Designing a minibinder for antitermination protein Q

The target is bacteriophage antitermination protein Q from Salmonella enterica, possibly a single domain of it.

Target sequence: HTYMNHMLICEYLWLQMHDRLRASRKRITDDMTGNLIALAGIMTWNAGQLMSGKENAEIFAPSYAAQEIGVSDKAWWKSYKKHWKFMYDKCAELDLNALEKLMKKI

Starting binder: MKKILEALAKSGGLEGQIFFAIDLLDKSPPTKEQLKAIKNFVSAGLKASKSKNPKKTFKEAVDKFKEVLEAYGLN

Computed backbone of the complex, before any changes:
């Protein structure tokens, strides 16, 4: 069920992002927190589409993601792009962890 | 149930396919053909996980899973 997977992955991404922010000791605003949670939702959708293997996967481009959460292009490049990449890398890590389990059985 | 897992593997992405393959291996030892297909699928999945072109490489990995299904008579 795609809804259950979406919620689990989205929660995972937010928890990973939250831990990263705590480790950096950077203070972030409530607005930025809300924006990052929204980005986790958008990335969860993108990762599901990409990792489905569809020929014509429909994903949100970074510029559309920035527009959807309501941040300027400048804010995107300076503050949010790195977190967007981090979230993608965490989704790819989930697949790698599953592959490692399979590799142990062959 | 098993029907749900099969539907997710056939319609879903790489992660679902990986867990489906794990279930196949847990049920019985694979034949040489089945093991070769699973190893090829794993290789394609590893490539997708490292790729800068994820649309192409994830599609290639999902397509490789069709050979696993064929080797098990599940297509």
């Amino acid at each position: 069920h795609t809804y259950m997977n979406h919620m689990l992955i989205c929660e995972y991404l937010w928890l990973q992002m939250h831990d990263r922010l705590r480790a950096s000791r950077k203070r972030i605003t409530d607005d930025m927190t809300g924006n990052l949670i929204a980005l986790a939702g958008i990335m969860t959708w993108n990762a599901g589409q990409l990792m489905s293997g569809k020929e014509n996967a429909e994903i949100f481009a970074p510029s559309y993601a920035a527009q959807e959460i309501g941040v300027s292009d400048k804010a995107w490049w300076k503050s949010y792009k790195k977190h967007w990449k981090f979230m993608y890398d965490k989704c790819a890590e989930l697949d790698l962890n599953a592959l490692e389990k399979l590799m142990k059985k062959i | 149930m098993k029907k749900i897992l099969e539907a997710l593997a056939k319609s879903g992405g790489l992660e679902g396919q990986i867990f489906f393959a794990i279930d196949l291996l847990d049920k019985s030892p694979p034949t040489k053909e089945q093991l070769k297909a699973i190893k090829n699928f794993v290789s394609a999945g590893l490539k997708a996980s490292k790729s800068k072109n994820p649309k192409k490489t994830f599609k290639e990995a999902v397509d490789k899973f069709k050979e696993v299904l064929e080797a098990y008579g599940l297509n």

All structures and binding effects here come from computation, not experiment.

Is the predicted effect of the binder changes L25N, D26Q, I38R and K59N on affinity positive, negative, or null?

Result: Strongly negative, so the starting design remains the current lead. Its L25 and D26 lie against target K105, with D26 forming a salt bridge, while I38 meets target L102 and K59 meets target G53 and E55. The variant has no reliable bound position. Removing a charge pair and putting arginine beside a leucine could both hurt, but their effects cannot be separated.

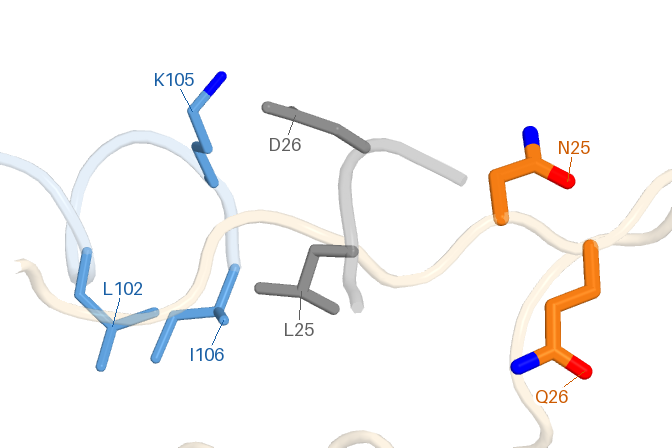
L25N and D26Q, overlaid on the earlier pose near target L102, K105 and I106, with old side chains gray, new ones orange and target residues blue. Each close-up shows one of several predicted models, with close polar atoms joined by dashes; the text goes by what most predictions agree on, which may be fewer bonds.

Do I4E and E15Y leave the target bound more firmly in the model than the current lead does?

Result: Yes, more firmly, and both carry forward. Binder E15 sits close to target D95, another negative charge, whereas Y15 rests against target L94 and A98. Position 4 has no consistent contact before or after. Relief of repulsion is a plausible explanation, though the tyrosine is not tested alone.

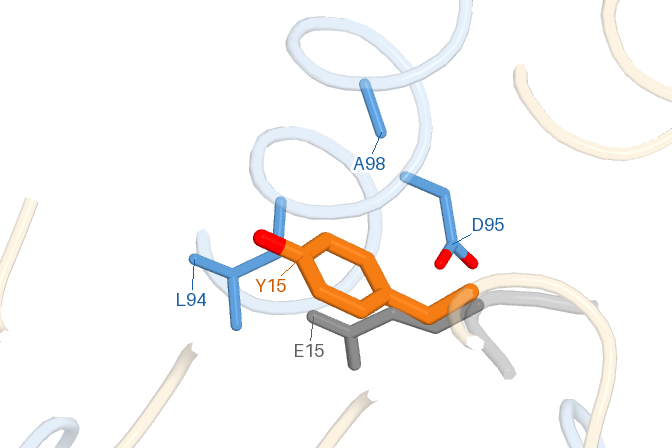
E15Y with target L94, D95 and A98.

Does A21I sacrifice predicted binding strength?

Result: Yes, a great deal. Both side chains touch target L102, but with isoleucine the binder shifts, and the backbone hydrogen bond between binder L14 and target M51 disappears. The spot probably has too little room for a bulky, branched residue.

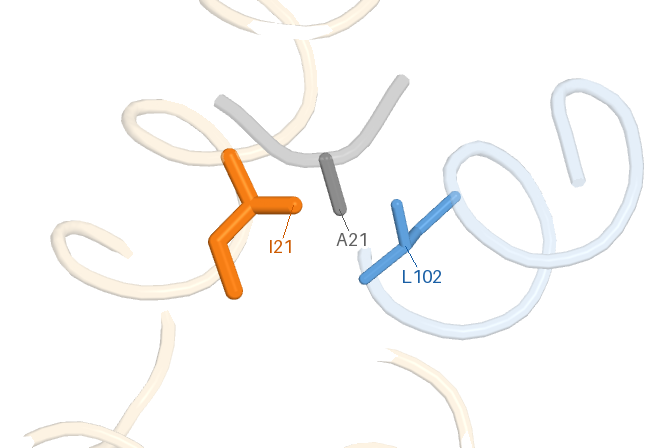
A21I beside target L102.

Is the computed effect of Y15A and F58R on affinity positive, negative, or null?

Result: Strongly negative. Binder A15 only grazes target D95 and A98, giving up the tyrosine's packing. R58 still meets target L50 and M51, but brings a charge to nonpolar side chains that had an aromatic partner. Either change could be responsible.

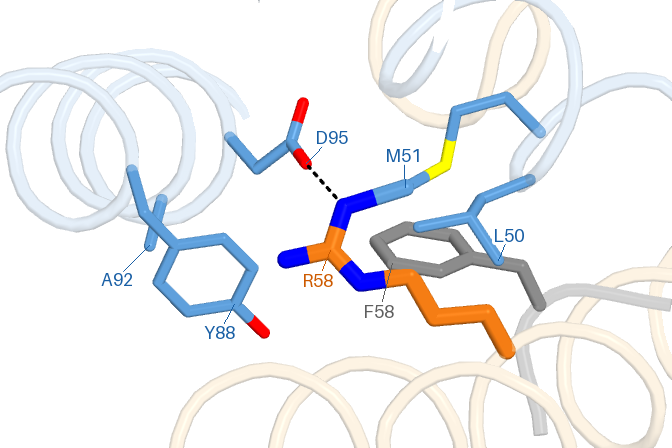
F58R with target L50, M51, Y88, A92 and D95.

Is the target expected to be held more firmly with A7V than by the current lead?

Result: No, far less firmly. Binder A7 has no lasting contact, while valine reaches target L8. That added contact does not explain the loss.

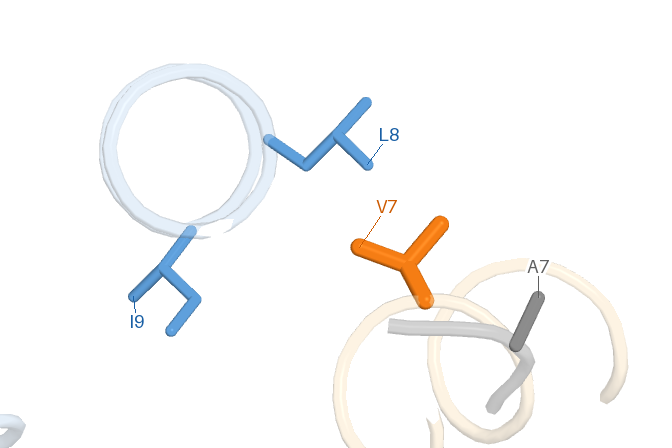
A7V near target L8 and I9, with the old binder overlaid on the new pose.

Does F58W give up binding strength in the model?

Result: Yes, heavily. Binder F58 nestles against target L50 and M51, but with tryptophan the complex has no dependable arrangement. The larger ring may not fit among the neighbors it has in this design.

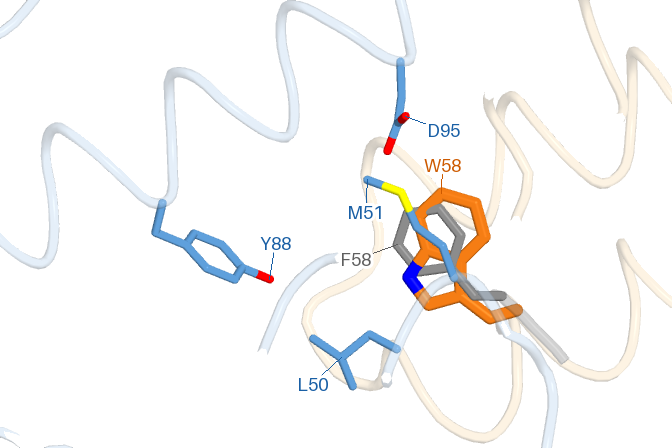
F58W with target L50, M51, Y88 and D95.

Does V42S have a positive, negative, or null effect on predicted affinity?

Result: A large negative one. Binder V42 presses on target L102 and M103, while serine merely brushes them and nearby L99 and I106. A small polar side chain likely leaves this hydrophobic patch poorly covered.

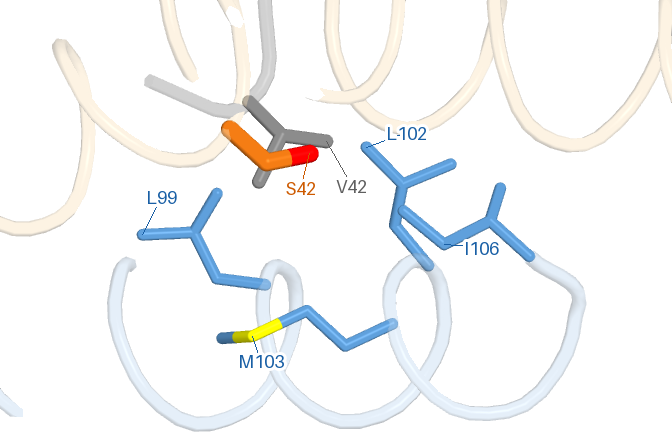
V42S with target L99, L102, M103 and I106.

Does F58L give a firmer predicted grip on the target than the current lead has?

Result: No, a much weaker one. Leucine keeps target L50 but trades M51 for F60. The binder moves, and its L14 loses the backbone hydrogen bond to target M51. Hydrophobic character alone seems insufficient at position 58, where shape probably matters too.

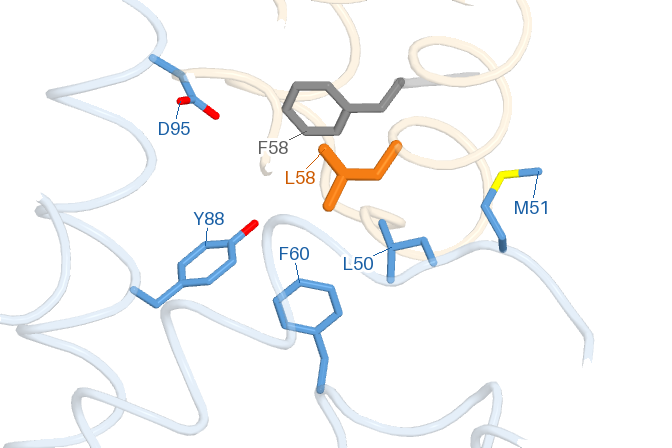
F58L with target L50, M51, F60, Y88 and D95.

Do G13P and F19L sacrifice computed binding strength?

Result: Yes, by a wide margin. Binder G13, in a loop, only skims target M51 and S52, whereas proline meets target I9, A47, C91 and D95 in a shifted pose. L19 loses the phenylalanine's contacts with target A98 and K101, and binder L14 loses its backbone bond to target M51. Proline may distort the loop, but the missing ring could matter as well.

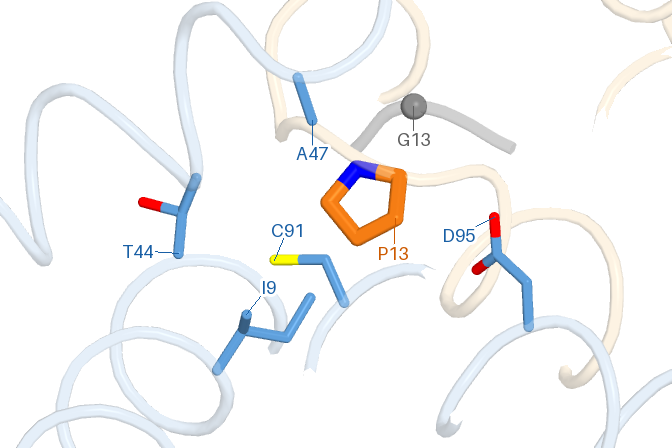
G13P near target I9, T44, A47, C91 and D95, with the old binder overlaid on the new pose.

Is the modelled effect of I18V on affinity positive, negative, or null?

Result: Strongly negative. Valine touches the same target residues as isoleucine, A98, L99 and L102, although binder D26 and K55 lose contacts elsewhere. Being one carbon smaller, it probably fills the space less snugly.

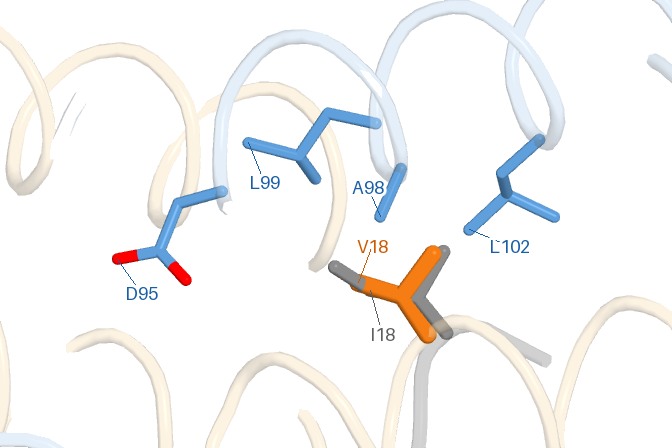
I18V with target D95, A98, L99 and L102.

With E6K, L8V, F19Y and L35E, is the target predicted to be bound more firmly than by the current lead?

Result: No, far less firmly. Binder position 6 loses its faint contact with target K101, and position 8 loses its hydrogen bond to target N5 and its packing with target L8. Y19 keeps target A98 and K101, while E35 puts a charge where leucine met target I106. The backbone bond to target M51 also goes. No single change can be blamed.

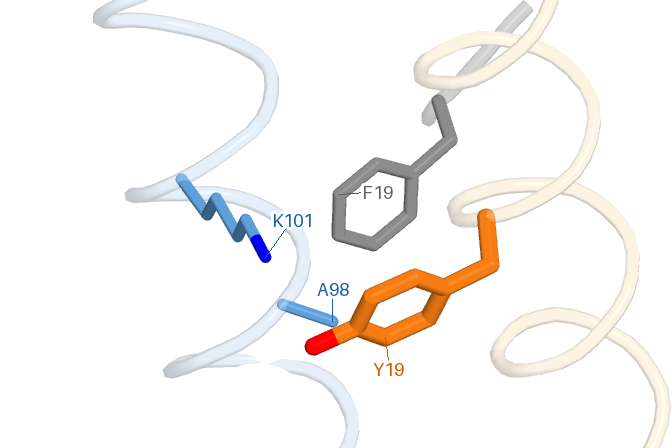
F19Y with target A98 and K101.

Do A7V, L14H, L46F and F58W sacrifice predicted binding strength?

Result: No, strength improves, and this variant becomes the current lead. Binder H14 keeps the backbone bond to target M51, adds a hydrogen bond to target D95 and touches target L99. F46 extends the leucine's coverage of target L99 and M103 to L96. W58 retains target L50 and M51, reaches D95 and hydrogen-bonds to Y88. V7, where alanine had no regular partner, meets target N5, L8 and I9.

A7V and F58W each fare very badly alone, so their effects appear to depend on their surroundings. The changes at 14 and 46 may help accommodate the tryptophan, but the gain belongs to the combination.

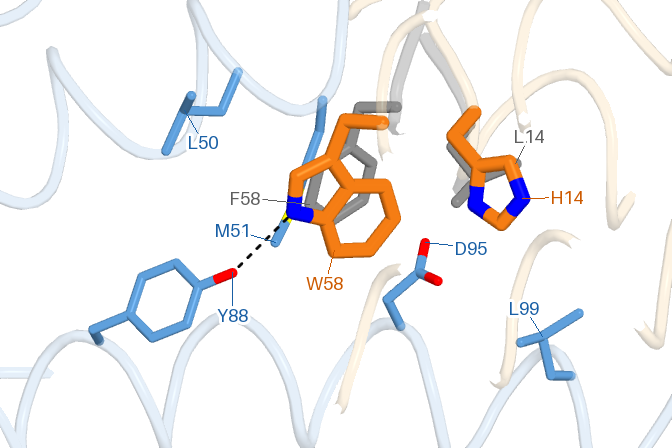
F58W and L14H with target L50, M51, Y88, D95 and L99.

Taken together, are E4I, L5I, V7A and W58R positive, negative, or null for computed affinity?

Result: Strongly negative. Binder R58 forms a salt bridge with target D95, yet loses the tryptophan's packing with target M51 and hydrogen bond to Y88. In the first helix, I4 keeps target Y12 and swaps L94 for L8, I5 settles against target L94, and A7 retains only target L8. The new charge pair evidently does not offset the group's losses.

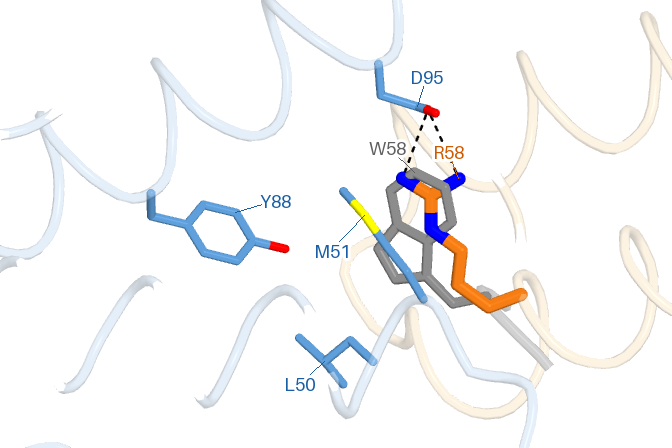
W58R with target L50, M51, Y88 and D95.

Do L8S and G45S hold the target more firmly in the model than the current lead does?

Result: No, less firmly. Binder L8 lies against target I9 and L94, whereas serine hardly reaches target N5, and binder E4 and V7 also lose contacts. S45 sits closer to target L99 than glycine does. Looser packing of the first helix is a likely cause, though neither change is isolated.

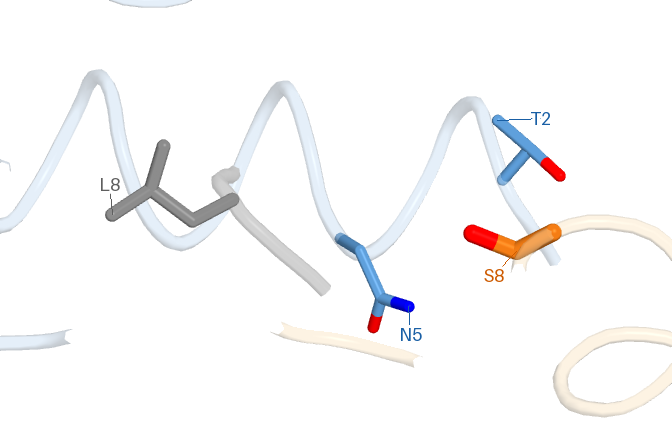
L8S near target T2 and N5, with the old binder overlaid on the new pose.

Does Y15V sacrifice expected binding strength?

Result: No, strength improves, and V15 joins the current lead. Tyrosine touches target D95 and A98 at this stage, and valine only D95. Elsewhere, binder H14 gains packing with target D95, F19 with target K101, and D26 with target K105. The compact side chain may let the second helix seat better, so the ring is not needed here.

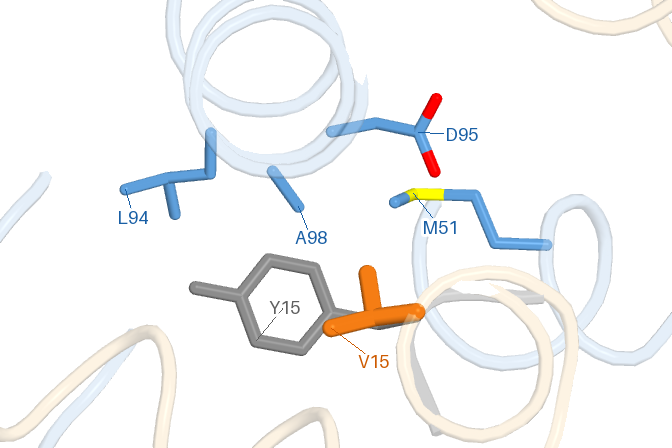
Y15V with target M51, L94, D95 and A98.

Is the predicted effect of V7A on affinity positive, negative, or null?

Result: Essentially null, and the current lead keeps V7. Valine touches target N5, L8 and I9, while alanine keeps N5 and forms a backbone hydrogen bond to it. The valine's extra packing seems dispensable in this design.

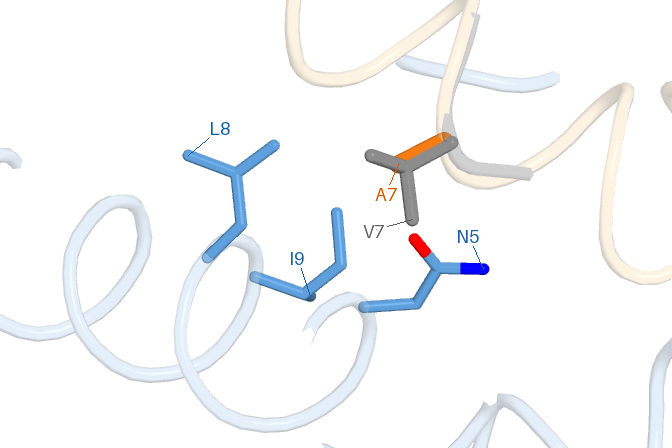
V7A with target N5, L8 and I9.

Are I38L and W58Q expected to bind the target more firmly than the current lead does?

Result: No, far less firmly. Binder L38 keeps target I106 but loses L102. Q58 stays against target L50 and M51, without the tryptophan's contact with D95 or hydrogen bond to Y88. The binder's N-terminal end also sheds contacts. Both changes plausibly weaken the packing, in unknown shares.

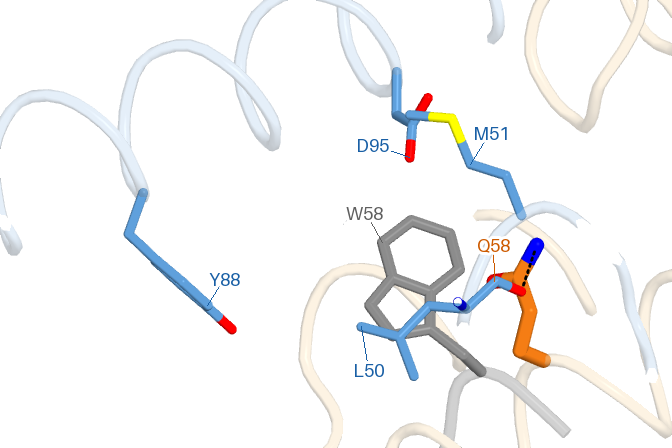
W58Q with target L50, M51, Y88 and D95.

Do L8V, V15W, F19Y and V42L cost binding strength in the model?

Result: Yes, a great deal. Binder W15 expands from target D95 to I9, M51 and L94, and hydrogen-bonds to D95. L42 adds target I106 to L99, L102 and M103. However, V8 trades target I9 and L94 for N5 and L8, Y19 loses target K101, and binder M1 and E4 lose contacts. The added bulk may displace the first helix, though the cause is not isolated.

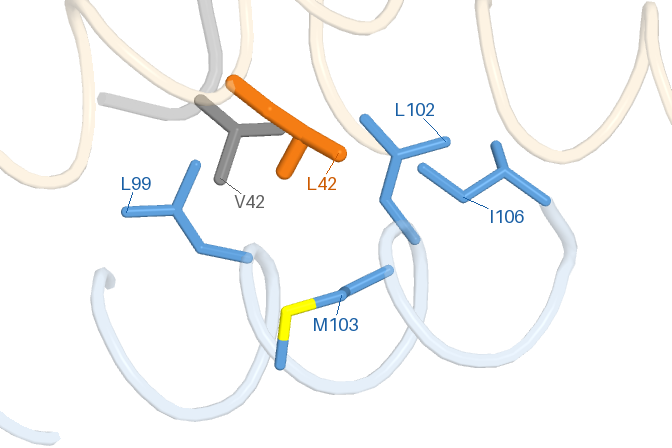
V42L with target L99, L102, M103 and I106.

Is the computed effect of H14N and V62L on affinity positive, negative, or null?

Result: Strongly negative. Binder N14 preserves the backbone bond to target M51, but lacks the histidine's hydrogen bond to D95 and contact with L99. L62 keeps target G53 and loses S52. The missing histidine contacts are a plausible cause, although the longer leucine may contribute.

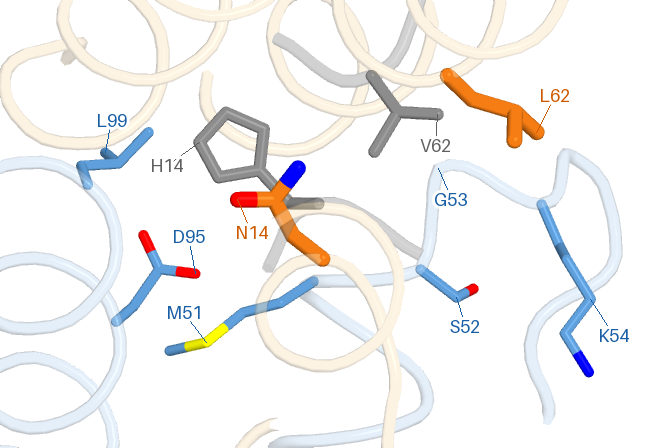
H14N and V62L with target M51, S52, G53, K54, D95 and L99.

The best design overall is the one reached with Y15V. It differs from the start by I4E, A7V, L14H, E15V, L46F and F58W, and is predicted to bind far better, with a confidently modelled interface.

Final binder: MKKELEVLAKSGGHVGQIFFAIDLLDKSPPTKEQLKAIKNFVSAGFKASKSKNPKKTWKEAVDKFKEVLEAYGLN

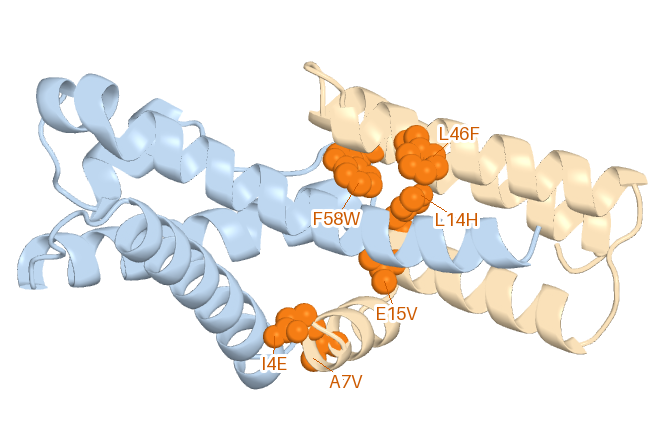
The whole final complex, with the target pale blue, the binder pale orange and side chains that differ from the start as orange spheres.

The predictions favor closely fitted hydrophobic side chains along the target's helical face of A98, L99, L102 and M103. Binder I18, A21 and V42 have the clearest support, since shrinking 18, enlarging 21 or putting serine at 42 is each very costly alone. Binder F19, I22, I38, F41 and F46 complete this surface, with L25 and L35 against target I106 and D26 paired with target K105.

Around target L50, M51, Y88 and D95, the predictions favor an aromatic residue at binder position 58, with tryptophan succeeding only in designs that also carry H14 and F46. H14 bonds to both the backbone of target M51 and to D95, and a compact, uncharged V15 suits the spot beside it. In the first helix, binder L8 appears useful against target I9 and L94, while position 7 accepts alanine or valine in the final design.

The predictions argue against an acid next to target D95, charges against the nonpolar patches, nonaromatic residues at 58, and bulk added simply to touch more of the target. They also favor judging changes in combination, because one that fails alone can be part of a better design.